Designing a small binder for aminoglycoside N(6')-acetyltransferase type 1

The chemical problem at this site is that acidic side chains lie among aromatic rings and exposed backbone, much of it in loops. A binder has to cover the greasy surfaces without leaving buried polar groups unpaired. The target is aminoglycoside N(6')-acetyltransferase type 1, a bacterial enzyme that inactivates aminoglycoside antibiotics. All structures and binding outcomes here are computed by a model, not measured.

Target sequence: MSIVKADASNLKEWVQLSAKLFTDESFDELYKAYADFLITQKEIGFLYRRNNRSVAFINVSIRHDYVNGTDTSPVVFIEALYVLPQYRQQGIARELLSQAEQFAKESGVAQLASDCLLQNTNSELFHKSCGFEEKERVICFVKNVNRGFGLSESDE

Starting binder: MTPEKRARLAELEAQRKAVSEELYSLFAYAKDKESPEYKQRVAYLKVANARINYGIYKVTGRLEKF

The 66-residue binder meets the target mainly through two helices and a tail loop. Each design changes the parent sequence, meaning the best binder so far, and is compared with it.

1. Is K46R+K65R predicted to be the better binder? No, it is predicted comparable, and the parent sequence stays. Arg46, in the binder's second helix, adds a salt bridge to target Glu136. In the tail, Arg65 keeps lysine's bridge to target Asp115 but loses hydrogen bonds to target Ile78 and Ser114, while binder Arg62 releases target Glu43. Gains and losses may cancel.

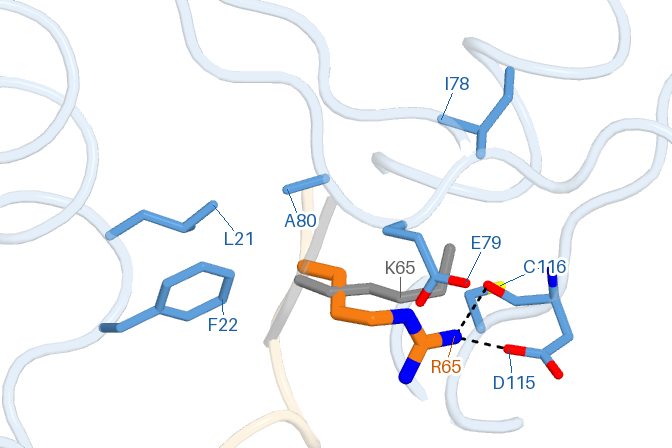
K65R beside target Phe22, Glu79 and Asp115, with the old side chain gray, the new one orange and target residues blue. In every panel, a dashed line is a polar contact in that particular model; the description keeps to bonds found in a majority of the models.

2. With budget only for improved binding, does Y57R+F66L qualify? It doesn't; predicted binding is flat. In the binder's second helix, Arg57 replaces tyrosine's hydrogen bond to target Asp115 with a salt bridge, but sits near the like charge of target Arg63. The smaller Leu66 at the binder's end still touches target Leu81, Phe126 and His127, though no longer Ile78.

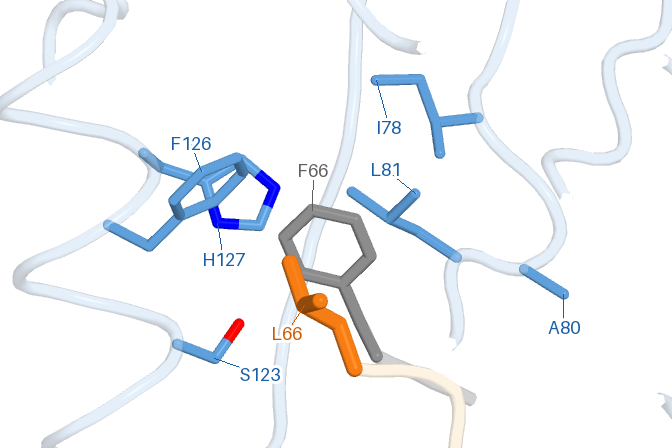
F66L among target Ile78, Leu81, Phe126 and His127.

3. Is Y24I+R62G predicted to bind more strongly? No, it appears far weaker, and the model cannot place it reliably. In the parent sequence, Tyr24 of the first helix lies against target Asp65 and Tyr66, while tail Arg62 rests on target Phe22 and pairs with target Glu43. Losing the ring, the charge or both could be responsible.

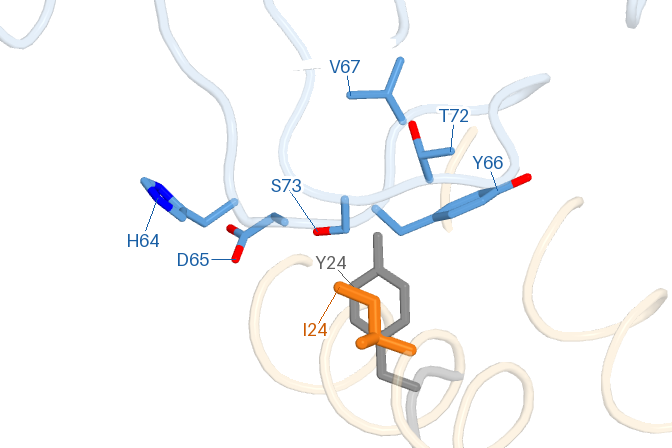
Y24I near target Asp65, Tyr66 and Ser73.

4. Should N49H+G61Y be considered a gain-of-binding variant? No, it suffers a large predicted loss, with no dependable docking. Asn49, in the binder's second helix, normally hydrogen-bonds to target Asn68 and the backbone of target Tyr66, a geometry histidine may not match. Tyrosine could also strain the tail at Gly61, which only grazes target Phe22 and Asp24.

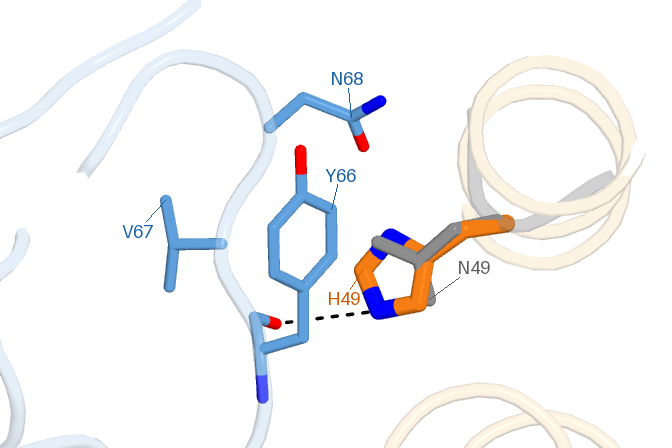
N49H beside target Tyr66, Val67 and Asn68.

5. What is the call on L63W+E64V: keep, cut or indifferent? Cut; predicted binding worsens sharply. In the binder's tail, Trp63 leaves target Leu117 to bond with target Asp115, and Val64 settles against target Leu21. The binder shifts, its Tyr57 losing target Asp115 and its Arg62 losing target Glu43. The new contacts seem to displace more useful ones.

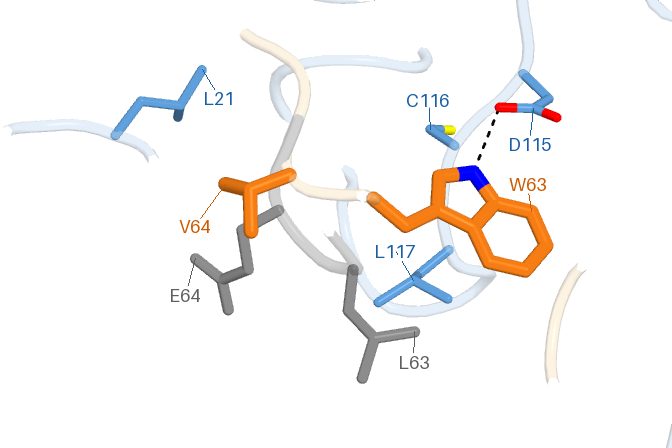
L63W and E64V with target Leu21, Asp115 and Leu117.

6. Does L23D+K65E come out as the better binder? No, it is predicted far worse, and its position is uncertain. Aspartate replaces a first-helix leucine that covers target Tyr66. Glutamate reverses the charge of binder Lys65, which pairs with target Asp115 and lies against target Glu79. Both changes plausibly put acid where it is unwelcome.

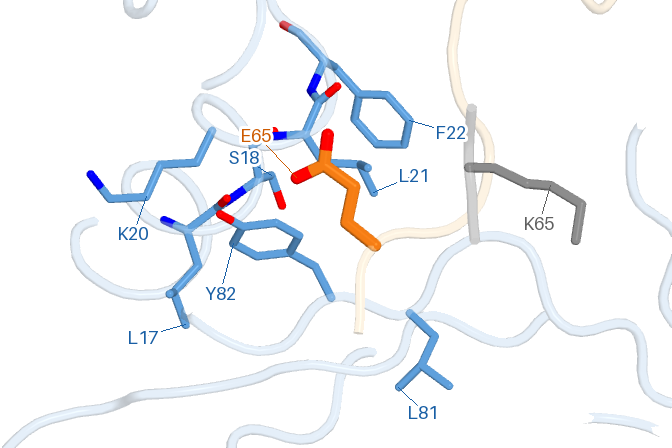
K65E laid onto the parent sequence's pose, near target Leu21, Phe22 and Leu81.

7. Does R16E+L23R+N49W earn a place in a budget reserved for stronger binders? It doesn't; predicted binding falls steeply, and no trustworthy complex emerges. Glu16 in the binder's first helix could relieve repulsion from target Arg63. However, the other changes replace binder Leu23 and Asn49, which both contact target Tyr66, with a charge and a bulky ring that may disrupt that fit.

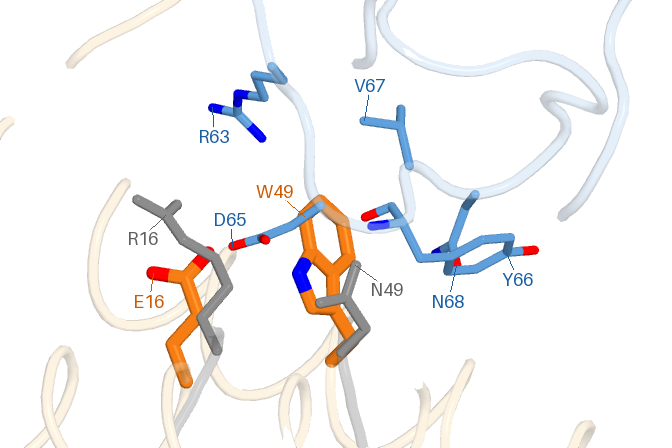
N49W and R16E near target Arg63, Asp65, Tyr66 and Asn68.

8. Is K46R+Y57R+K65R expected to bind more strongly? Yes, it appears stronger in the model and becomes the parent sequence. Binder Arg46 adds a hydrogen bond to target Tyr66, and binder Arg57 and Arg65 both bridge to target Asp115. The latter arginine also bonds to the backbone of target Ile78 and Glu79, while binder Arg62 switches from target Glu43 to Glu25. Only Y57R separates this from design 1, suggesting that it helps alongside the other two arginines.

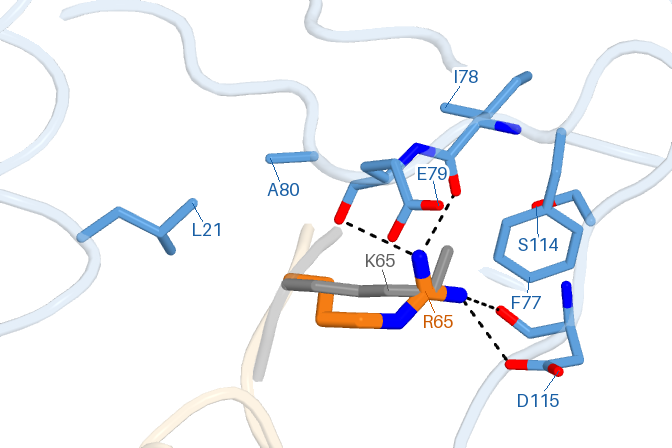
K65R with target Phe77, Ile78, Glu79 and Asp115.

9. Does A50I+T60Q count as a gain-of-binding variant? Yes, it gains predicted binding, and both changes carry forward. In the binder's second helix, Ile50 keeps alanine's contact with target Val138 and also reaches target Asn68. Binder Gln60, like threonine before it, only brushes target Glu25. Fuller packing is a plausible explanation, although neither change is tested alone.

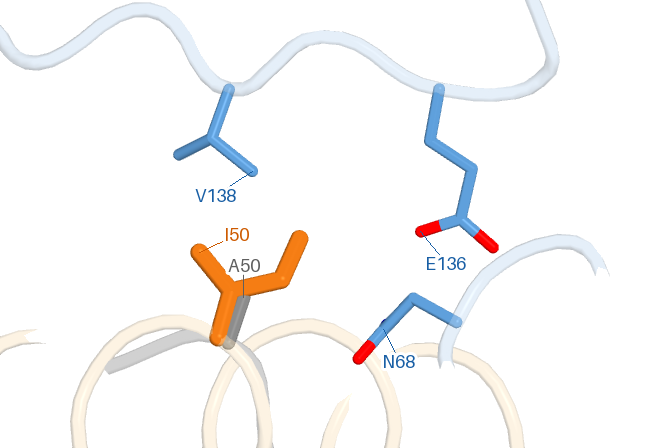
A50I beside target Asn68, Glu136 and Val138.

10. Keep, cut or indifferent on L23F+L63F? Cut; computed binding is much worse. Binder Phe23 still meets target Tyr66, and binder Phe63 presses on target Leu117, which leucine only skims. Yet binder Phe27 loses its contact with that tyrosine, Arg46 its hydrogen bond to it, and Tyr54 its contact with target Leu117. The larger rings may crowd out their neighbors.

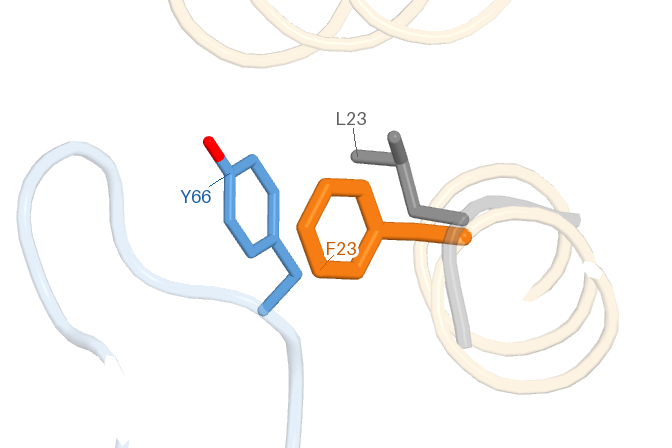
L23F against target Tyr66.

11. Is R16N+S20H+F66L predicted to be the better binder? No, it is predicted much worse. Binder Asn16 escapes target Arg63's like charge but finds no lasting partner. In the same helix, His20 lacks serine's hydrogen bond to the backbone of target Tyr66, and binder Asn49 loses its own, although binder Tyr24 gains one. Binder Leu66 gives up target Ser123. Since F66L is tolerated in design 2, the helix changes are the likelier cause.

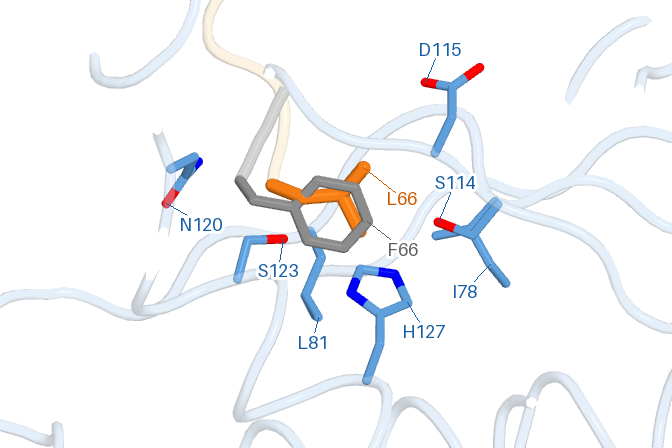
F66L among target Ile78, Leu81, Ser123 and His127.

12. If only improvements get funded, does Y24H+R57H+G61K qualify? It doesn't; predicted binding drops a long way. Binder His24 only skims target Asp65 and Tyr66, and the shorter, mostly neutral His57 loses the bridge to target Asp115. Binder Lys61 reaches target Asp24 and Glu25, but binder Arg62 releases the latter. Several anchors seem to loosen together.

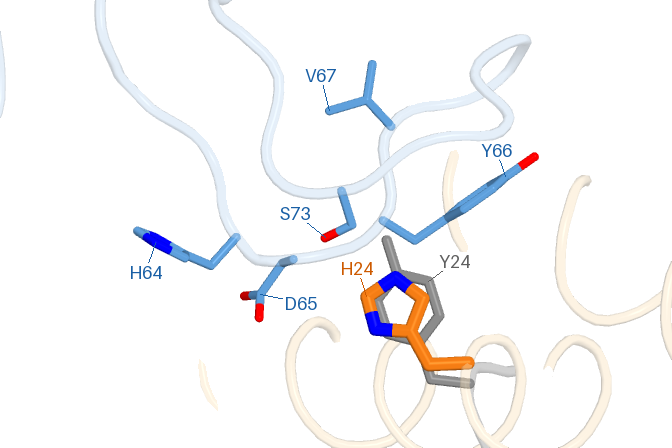
Y24H near target His64, Asp65, Tyr66 and Ser73.

13. Is N49L+I50K+R62Q predicted to hold the target more strongly? No, it appears far weaker, without a credible placement. Leucine cannot make binder Asn49's side-chain hydrogen bonds, lysine brings charge toward target Val138, and glutamine cannot form binder Arg62's salt bridge to target Glu25. Any of these could matter.

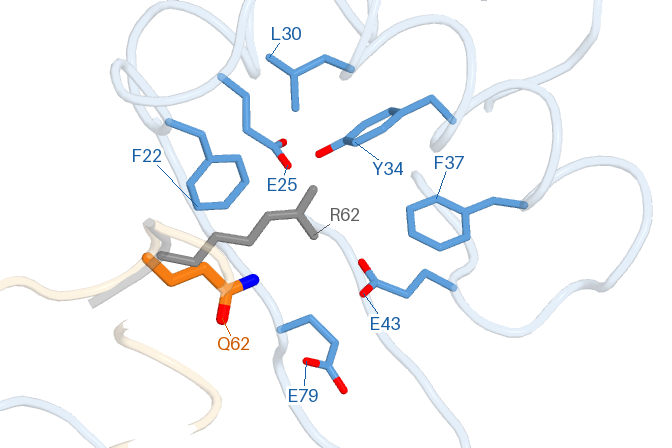
R62Q laid onto the parent sequence's pose, near target Phe22, Glu25 and Glu43.

14. Should L63Q+R65W be considered a gain of binding? No, it loses predicted binding. Binder Gln63 remains marginal to the interface. Binder Trp65 lies along target Asp115, Cys116 and Leu117 and keeps some hydrogen bonds, but forfeits the salt bridge and the bonds to target Ile78 and Glu79. Binder Arg62 also loses target Glu25. Added packing seems a poor substitute for charge pairing.

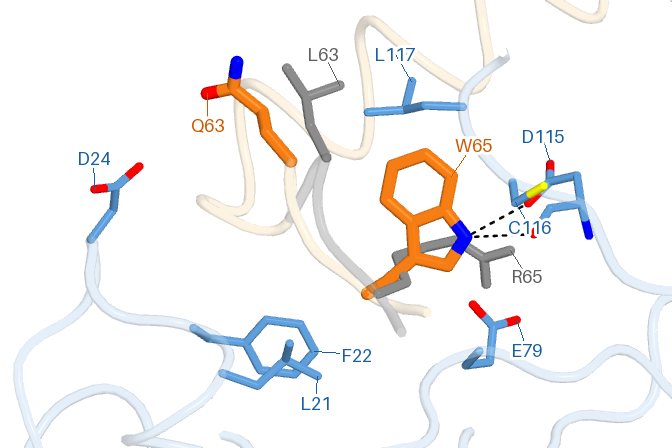
R65W and L63Q with target Asp24, Glu79, Asp115 and Leu117.

15. What is the call on R16Y+R62I? Cut; predicted binding worsens greatly, and the docking is unresolved. Tyrosine removes binder Arg16's charge near target Arg63, while isoleucine cannot replace binder Arg62's pairing with target Glu25. Every design replacing Arg62 loses a reliable placement, which suggests an anchor, though other changes always accompany it.

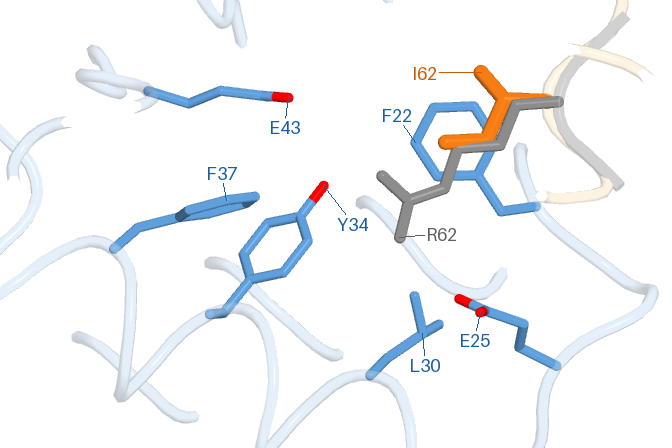
R62I laid onto the parent sequence's pose, near target Phe22, Glu25 and Glu43.

16. Is Y24F+E64N the better binder in the model? Yes, it is predicted better and becomes the parent sequence. Without tyrosine's hydroxyl, binder Phe24 still covers target Asp65 and Tyr66 and adds target Ser73. Binder Asn64 makes only glancing contact but removes a negative charge near an acidic site. Binder Asn53 gains a hydrogen bond to target Arg63, while binder Met1 loses one to target Glu29. Either change could account for the gain.

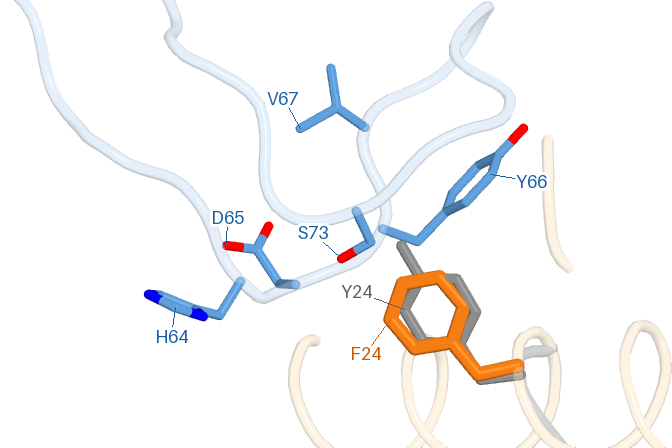
Y24F beside target Asp65, Tyr66 and Ser73.

17. On a budget for binding gains alone, does Q60D+G61M qualify? It doesn't; predicted binding goes down. Binder Asp60 puts an acid near target Glu25, and binder Met61 leans on target Asp24 and Glu25. Binder Asn53 loses target Arg63, though binder Arg62 adds a bridge to target Glu43. Repulsion or a less flexible tail may contribute, but the contacts give no clear explanation.

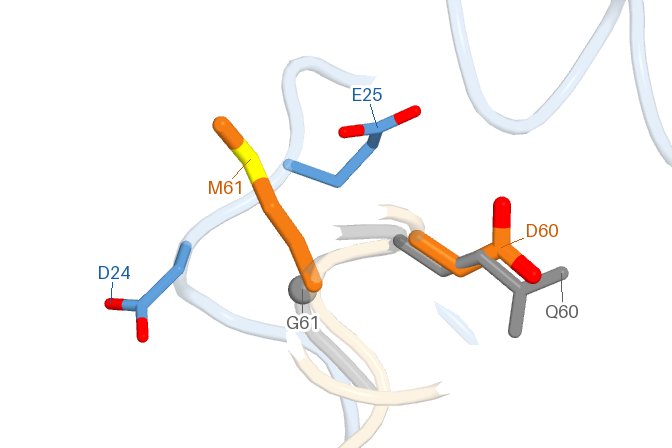
G61M and Q60D beside target Asp24 and Glu25.

18. Is F24T+F66Q predicted to bind more strongly? No, it appears far weaker. Binder Thr24 makes no sustained contact where phenylalanine covers the target's Tyr66 loop. Binder Gln66 hydrogen-bonds to target Ser114 and Ser123 but abandons the packing against target Ile78, Leu81 and His127. The polar bonds apparently cannot repay the loss of both rings.

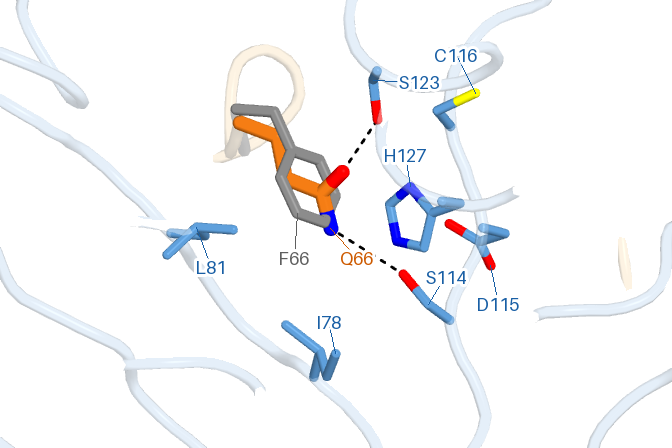
F66Q among target Ile78, Leu81, Ser114 and Ser123.

The best overall is design 16, which carries Y24F+K46R+A50I+Y57R+T60Q+E64N+K65R. It is predicted to bind far better than the starting binder, with a confidently modelled interface.

Final binder: MTPEKRARLAELEAQRKAVSEELFSLFAYAKDKESPEYKQRVAYLRVANIRINYGIRKVQGRLNRF

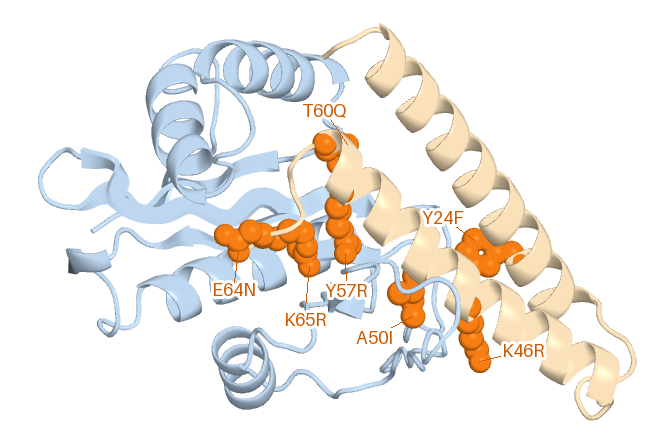
The final complex, with the target pale blue, the binder pale orange and side chains that differ from the start shown as orange spheres.

The predictions favor a close fit around target Tyr66. The binder supplies it through Leu23, phenyl rings at 24 and 27, and hydrogen bonds from Ser20, Arg46 and Asn49, with Ile50 covering nearby target Val138. They also favor long positive side chains against the target's acids: binder Arg57 and Arg65 at target Asp115, and binder Arg62 at target Glu25. Binder position 66 suits a hydrophobic side chain against target Leu81 and His127.

Because changes come in groups, the cautions about single positions are inferences. The predictions disfavor removing the charge at binder positions 62 or 65, replacing Ser20 or Asn49, shrinking the ring at 24, putting bulk at 61 or 63, and adding acids in or beside the tail. Extra contacts appear worthwhile mainly when the existing anchors stay in place.